User: What surface does my nanobody cover on CRISPR-associated endoribonuclease Cas2 2, from bacteria?

Target: MRLPYLVCYDISDEGRLNRVYRFMKGKGFHIQYSVFYCILTDVELKEMKAEILKLIHSRYDDVRIYPLPNNSLVAVLGVGDRIPDGVEVFY

Starting nanobody: QVQLVESGGGLVQPGGSLRLSCVDSRSLVSTSVANWYRQAPGKERELVAALISEEKIWYADSVKGRFTISRDNAKNTVYLQMRDLKPEDTAVYYCNLLDIRTLQLSPWGQGTQVTVSS

Predicted structure:
Amino acid sequence: MRLPYLVCYDISDEGRLNRVYRFMKGKGFHIQYSVFYCILTDVELKEMKAEILKLIHSRYDDVRIYPLPNNSLVAVLGVGDRIPDGVEVFY
Amino acid sequence: QVQLVESGGGLVQPGGSLRLSCVDSRSLVSTSVANWYRQAPGKERELVAALISEEKIWYADSVKGRFTISRDNAKNTVYLQMRDLKPEDTAVYYCNLLDIRTLQLSPWGQGTQVTVSS
């Protein structure tokens, strides 16, 4: 089963930023600066997380992954303090 | 309150066609990723089609070649044209919108029932 995810990132180094961008272009659809819309299986999500971890610096970079159907689960990669928690559904 | 209203469902024989509509009262269709999901009784809601942009459209393998997602921005409406319907397509169909400018996701509507039976 494939589900949509938003991948949001804040990468502090230009070289790493470019490599993450190129990687993400292969995984999903760019919708705005540092935000991708990805349609993934559970296995593909796990693999993407692992590859992102190889590309980022754990002390300087922040990557957040939000499942879209219900906005409840956040995967946080890196330092985890520069991107807001969660995607909010507004009524 | 943001509301999406799905319609166009019904009872159809295998091989038949239906066109679902999703009308957005906030006029956000033109600035959003549009998604169609379906949920059969006792199963998880699954993504069926996504219109990310006019050139970037995704379909689940189970519906590829049979379903077409489209939109009419002037009418604030997203469509799902379903052809060659199968019993496996029986579900409640839901749409939602992800506004690409605010990253806000619309709440679920009531859905529209599609029943494919011999």
């Amino acid at each position: 089963m494939r589900l949509p995810y938003l991948v949001c990132y804040d990468i502090s180094d230009e070289g790493r930023l470019n490599r993450v961008y190129r990687f993400m272009k292969g995984k999903g659809f760019h919708i705005q600066y540092s935000v991708f819309y990805c349609i993934l299986t559970d296995v593909e999500l796990k693999e993407m997380k692992a590859e992102i971890l190889k590309l980022i610096h754990s002390r300087y970079d922040d990557v957040r992954i939000y499942p879209l159907p219900n906005n409840s689960l956040v995967a946080v990669l890196g330092v985890g303090d520069r991107i807001p928690d969660g995607v909010e559904v507004f009524y | 309150q943001v509301q999406l209203v799905e319609s166009g469902g019904g009872l159809v024989q295998p091989g038949g066609s239906l066109r679902l509509s999703c009308v957005d009262s906030r006029s956000l269709v033109s600035t959003s990723v549009a998604n169609w999901y379906r949920q059969a009784p006792g199963k998880e809601r699954e993504l069926v089609a996504a219109l990310i942009s006019e050139e970037k459209i995704w379909y689940a393998d189970s519906v590829k070649g049979r379903f077409t997602i489209s939109r009419d921005n002037a009418k604030n409406t997203v469509y799902l044209q379903m052809r060659d319907l199968k019993p496996e397509d029986t579900a409640v169909y839901y749409c939602n919108l992800l506004d690409i400018r605010t990253l806000q996701l619309s709440p679920w509507g009531q859905g529209t029932q599609v029943t494919v039976s011999s």

Advisor: It covers a largely hydrophobic patch of strands, including target L6, F29, I31, V35 and Y37, plus loop residues such as L68 and P69. Numbering is sequential along each chain, without an antibody scheme. None of these binders has been made or tested; structures and outcomes alike are computed.

User: Does binding get worse or better with V33→I + I52→L?

Advisor: Most likely neither. Binder I33 adds target F29 and I31 to its Y37 contact, while L52 keeps the same partners. The extra contacts bring no clear predicted gain, so the starting design remains the incumbent, the best so far.

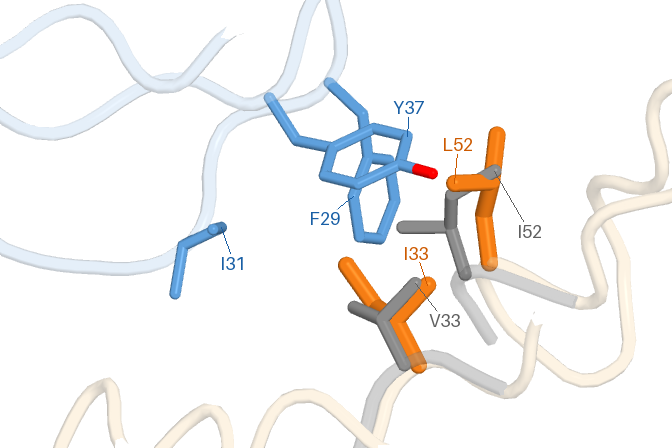
V33→I + I52→L near target F29, I31 and Y37, with old side chains gray, new ones orange and target residues blue. Each close-up shows one of several predicted models, with close polar atoms joined by dashes; the text counts only contacts that most of the models share.

User: I need a binder at least as good as the incumbent. Does I52→V + L103→F clear that bar?

Advisor: Yes, it is predicted to surpass it. Binder V52 still rests against target F29 and Y37. In CDR3, F103 reaches target L6 and Q32 as well as V35. The broader ring may explain the gain, though neither substitution is isolated. Both carry forward.

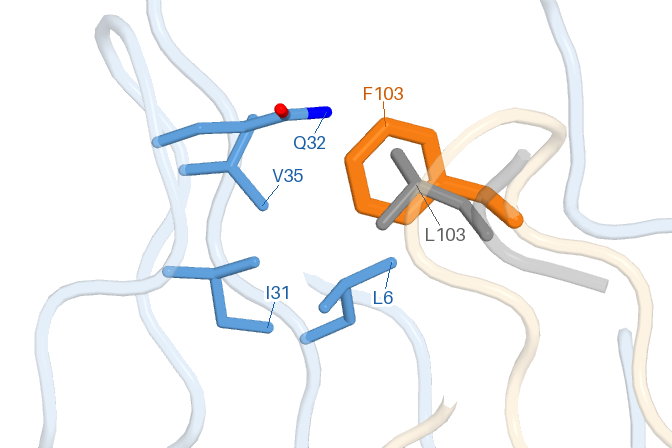
L103→F near target L6, Q32 and V35.

User: True or false: V52→T + F103→Y weakens binding.

Advisor: False; predicted binding barely shifts. Binder Y103 hydrogen-bonds to target Q32 but leaves L6, while the more polar T52 trades target Y37 for I31. Gains and losses may cancel, and the incumbent stays.

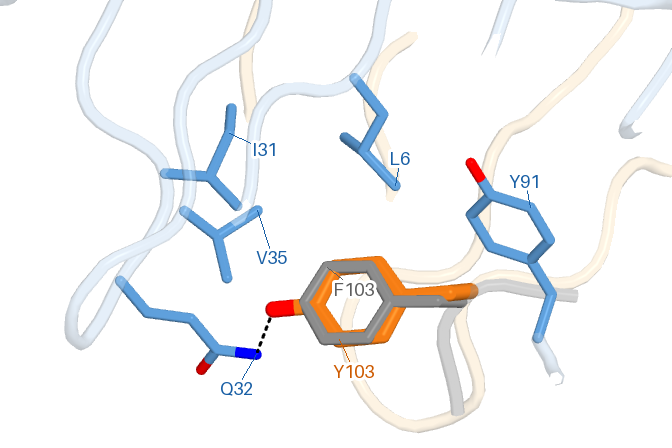
F103→Y near target L6, Q32 and V35.

User: Is binding worse or better with V33→W + Q104→M?

Advisor: Far worse, most likely. The mutant cannot be placed reliably, so no contacts explain the result. Binder V33 sits against target Y37, where tryptophan may be too bulky, whereas Q104 has no steady partner.

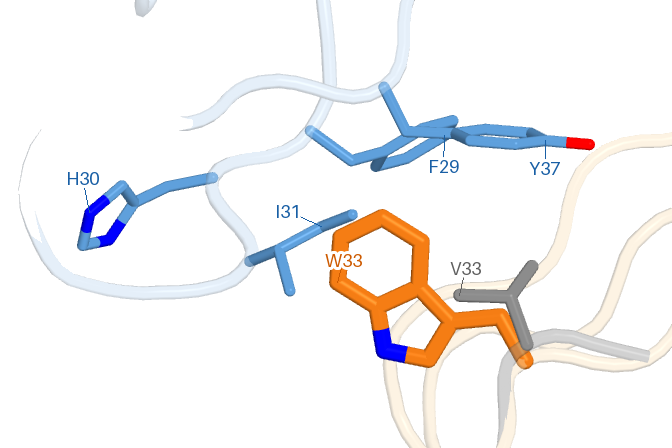
V33→W overlaid on the incumbent's pose, near target F29, I31 and Y37.

User: Does I100→P + F103→Q at least match the incumbent?

Advisor: No, it is predicted to fall short. Binder P100 preserves the contact with target I31 and the backbone hydrogen bond to Q32. Binder Q103 keeps target L6 but loses Q32 and V35, making the missing ring the likelier cause.

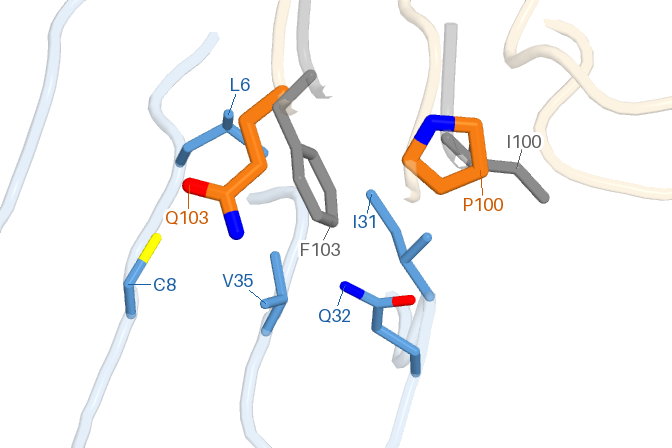
I100→P + F103→Q near target L6, I31, Q32 and V35.

User: True or false: V33→I + L105→S makes a weaker binder.

Advisor: False, it is predicted to bind more strongly, and both substitutions carry forward. In CDR1, I33 spans target I31 and Y37. The smaller S105 keeps target P69 and gives up L68, which binder L98 picks up. I33 also appears in the neutral first mutant, so it cannot simply take the credit.

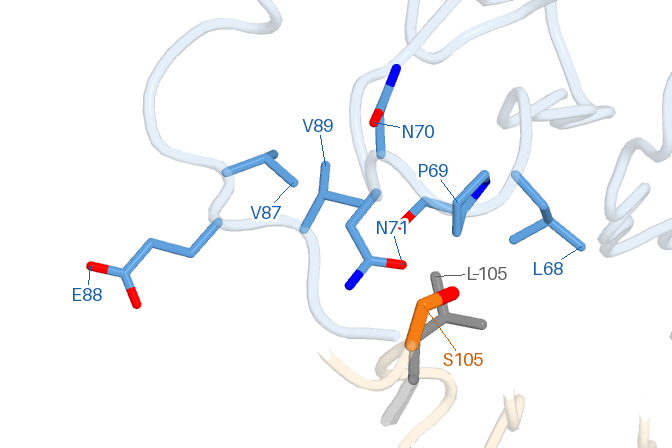
L105→S near target L68, P69 and N70.

User: Does F103→L + S105→G make binding worse or better?

Advisor: Worse, most likely. Binder L103 holds target L6 but loses Q32 and V35. Lacking a side chain, G105 leaves target P69 and only grazes N71. Both changes plausibly thin out the CDR3 packing.

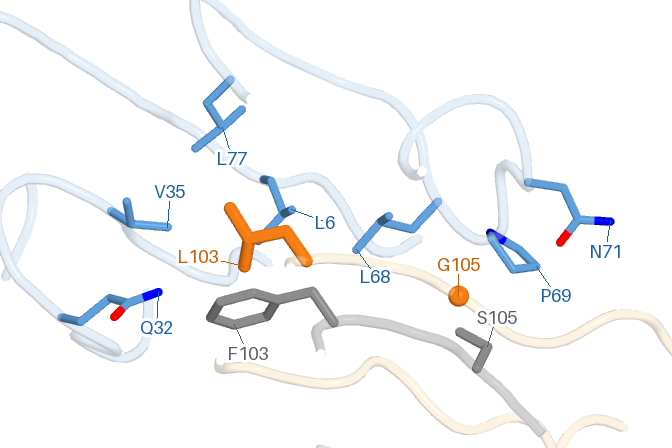
F103→L + S105→G near target L6, Q32, V35 and P69.

User: Is I33→E + F103→I at least as good as the incumbent?

Advisor: No, it is predicted to fall far short, with no dependable pose to interpret. Glutamate might bury a charge against target I31 and Y37, and isoleucine removes the ring that covers target L6, Q32 and V35.

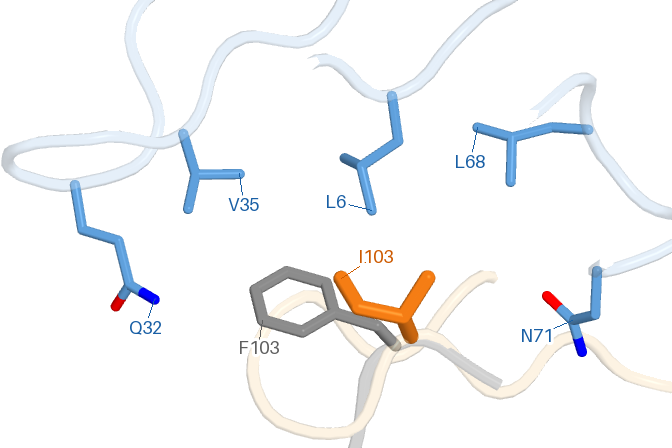
F103→I overlaid on the incumbent's pose, near target L6, Q32 and V35.

User: True or false: F103→Y + P107→G weakens binding.

Advisor: False, predicted binding strengthens, and this mutant becomes the incumbent. Binder Y103 keeps phenylalanine's partners, hydrogen-bonds to target Q32, and bonds through its backbone to N70. Tyrosine seems suited to a greasy patch with a polar edge. Binder 107 has no steady target contact before or after, though glycine may help the loop settle. Since tyrosine brings no gain alongside T52, context probably matters.

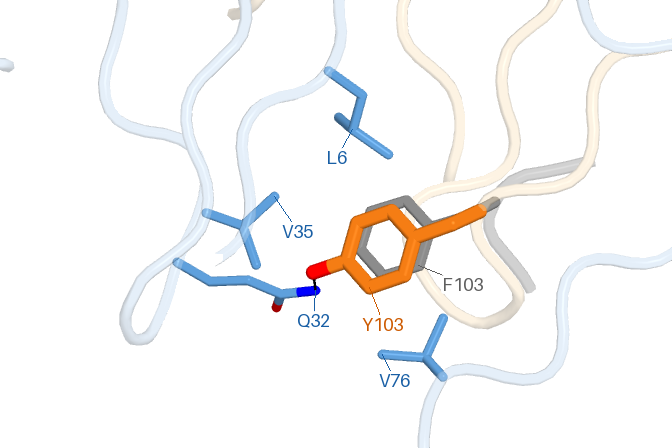
F103→Y near target L6, Q32 and V35.

User: Worse or better with K56→L + N96→F?

Advisor: Far worse, most likely. In CDR2, L56 still touches target F29 but cannot make lysine's hydrogen bond to the H30 backbone. Binder F96 keeps target P69, while S105 loses it and Y103 loses its bond to target N70, suggesting that the added bulk disturbs CDR3.

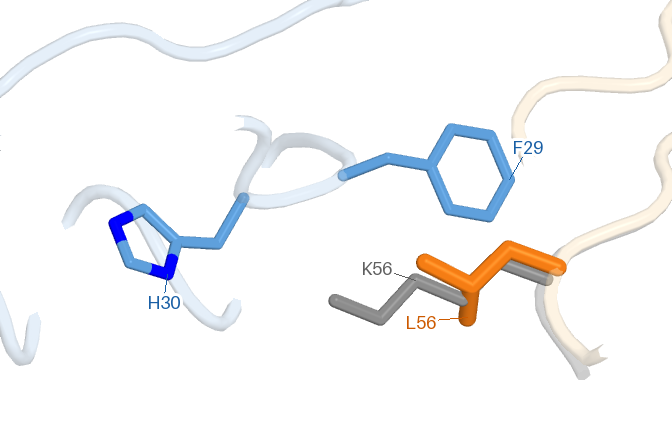
K56→L near target F29 and H30.

User: Does I57→M + S105→F clear the incumbent's bar?

Advisor: No, predicted binding is weaker. Binder 57 only brushes target F29 either way. F105 retains target P69 but lacks serine's hydrogen bonds with N70, and binder Y103 loses its N70 bond too. A small polar residue seems to fit this target loop better.

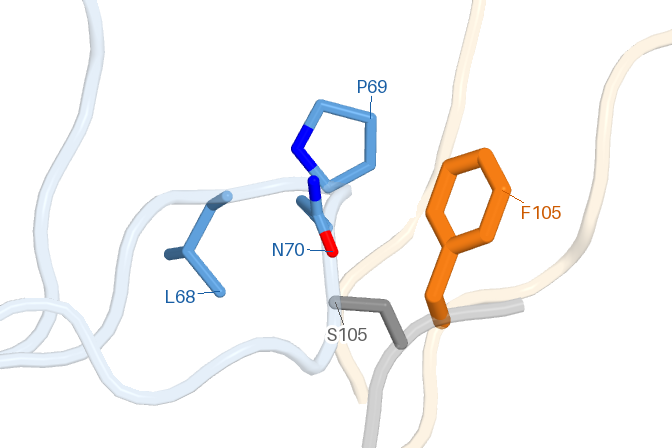
S105→F near target L68, P69 and N70.

User: True or false: N35→Y + V52→I makes a weaker binder.

Advisor: True, it is predicted to be much weaker. No trustworthy pose emerges, but the starting design accommodates I52, so suspicion falls on Y35. It puts a large ring where binder N35 hydrogen-bonds to target Y37.

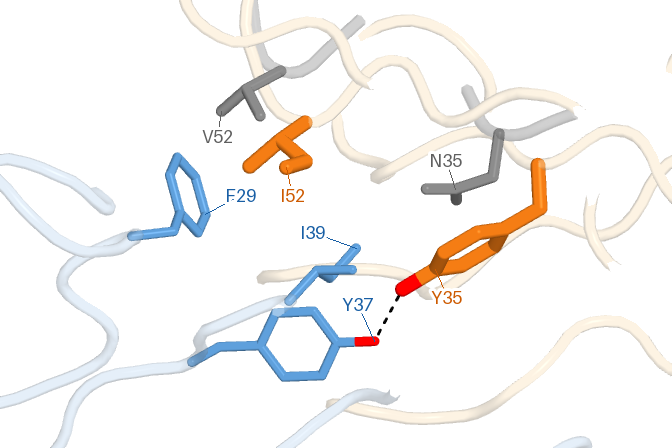
N35→Y + V52→I near target F29, Y37 and I39.

User: Does binding get worse or better with I33→F + K56→P?

Advisor: Much worse, most likely. Binder F33 keeps target I31 and Y37, but P56 loses both F29 and the H30 bond. Binder I100 also lets go of target I31 and Q32. Proline may distort CDR2, phenylalanine may crowd its neighbours, or both.

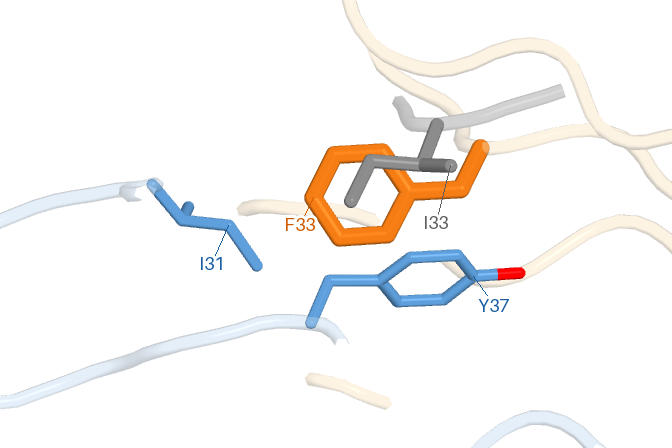
I33→F near target I31 and Y37.

User: Does I33→M + N96→W at least equal the incumbent?

Advisor: No, it is expected to fall far below it. Binder M33 keeps the same partners, and W96 adds target L68 to P69. However, binder L98 loses target Y37 and L68, and Y103 loses its N70 bond. Tryptophan may win its contact by displacing more useful ones.

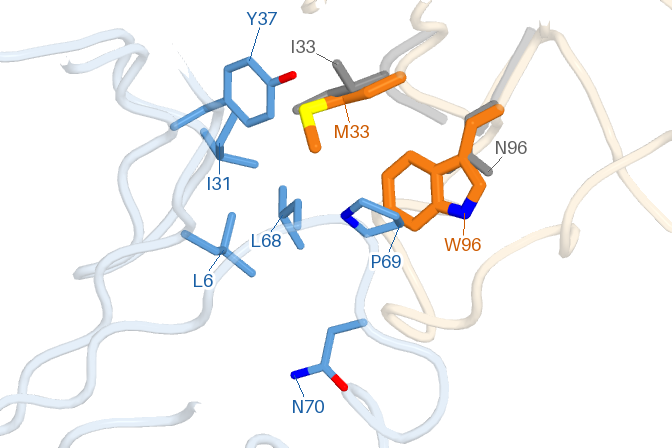
I33→M + N96→W near target I31, Y37, L68 and P69.

User: True or false: V52→A + Y103→L weakens binding.

Advisor: True, and the predicted drop is large. Binder A52 keeps target F29 but no longer reaches Y37, and L103 retains only target L6. The hydrogen bonds from binder 103 and 105 disappear. Both new side chains may be too small for their sites.

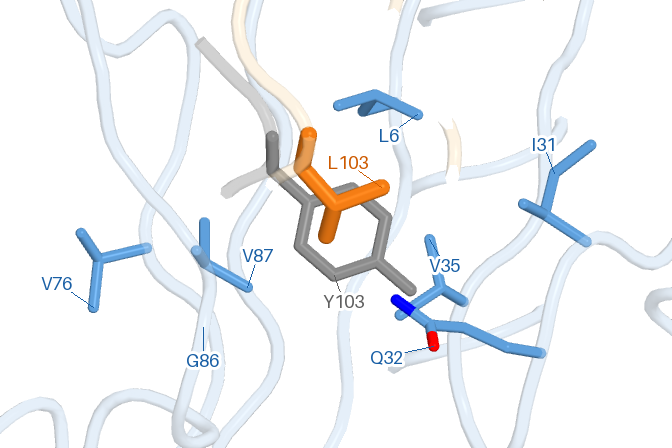
Y103→L near target L6, Q32 and V35.

User: Is Y103→L + Q104→R worse or better?

Advisor: Worse, most likely. Binder L103 keeps target L6, V35 and the N70 backbone bond, and adds V87 and V89, but loses Q32 entirely. Binder 104 only skims target N70 either way. Extra hydrophobic contact apparently does not replace tyrosine's hold on Q32.

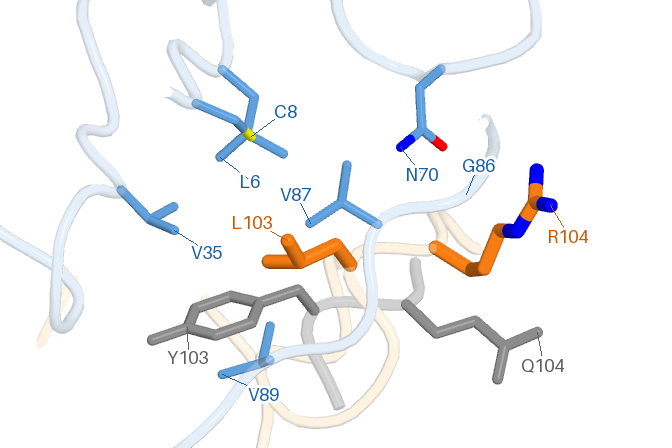
Y103→L + Q104→R near target L6, V35, N70, V87 and V89.

User: Which design comes out best, and what does this target want?

Advisor: The best carries V33→I + I52→V + L103→Y + L105→S + P107→G. It is predicted to bind far better than the start, with a confidently modelled interface.

Its sequence: QVQLVESGGGLVQPGGSLRLSCVDSRSLVSTSIANWYRQAPGKERELVAALVSEEKIWYADSVKGRFTISRDNAKNTVYLQMRDLKPEDTAVYYCNLLDIRTYQSSGWGQGTQVTVSS

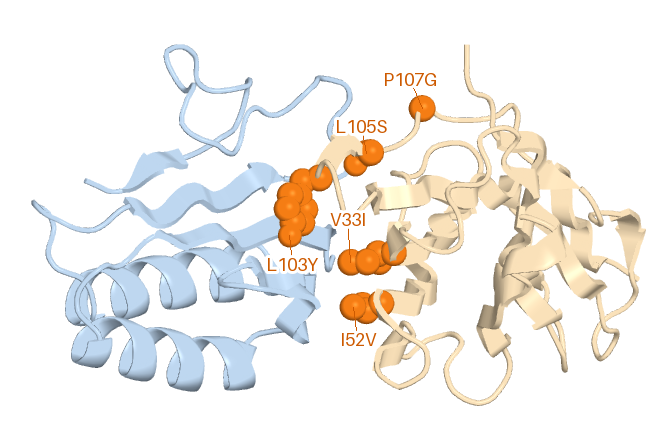
The final complex, with the target pale blue, the binder pale orange and side chains that differ from the start as orange spheres.

The predictions favor medium-sized aliphatic residues at binder 33 and 52, over target F29, I31 and Y37. They favor an aromatic at 103, with tyrosine covering target L6 and V35 while bonding to Q32, and serine at 105 beside target P69 and N70. Glycine at 107 accompanies these without a steady contact.

They also favor keeping binder N35 and K56 for their hydrogen bonds to target Y37 and H30, amid packing from binder L47, W58, L98, I100 and W108.

They disfavor large rings at binder 33, 35, 96 and 105, negative charge at 33, alanine at 52, and losing the ring at 103. Because every mutant pairs two substitutions, these single-position preferences remain inferences.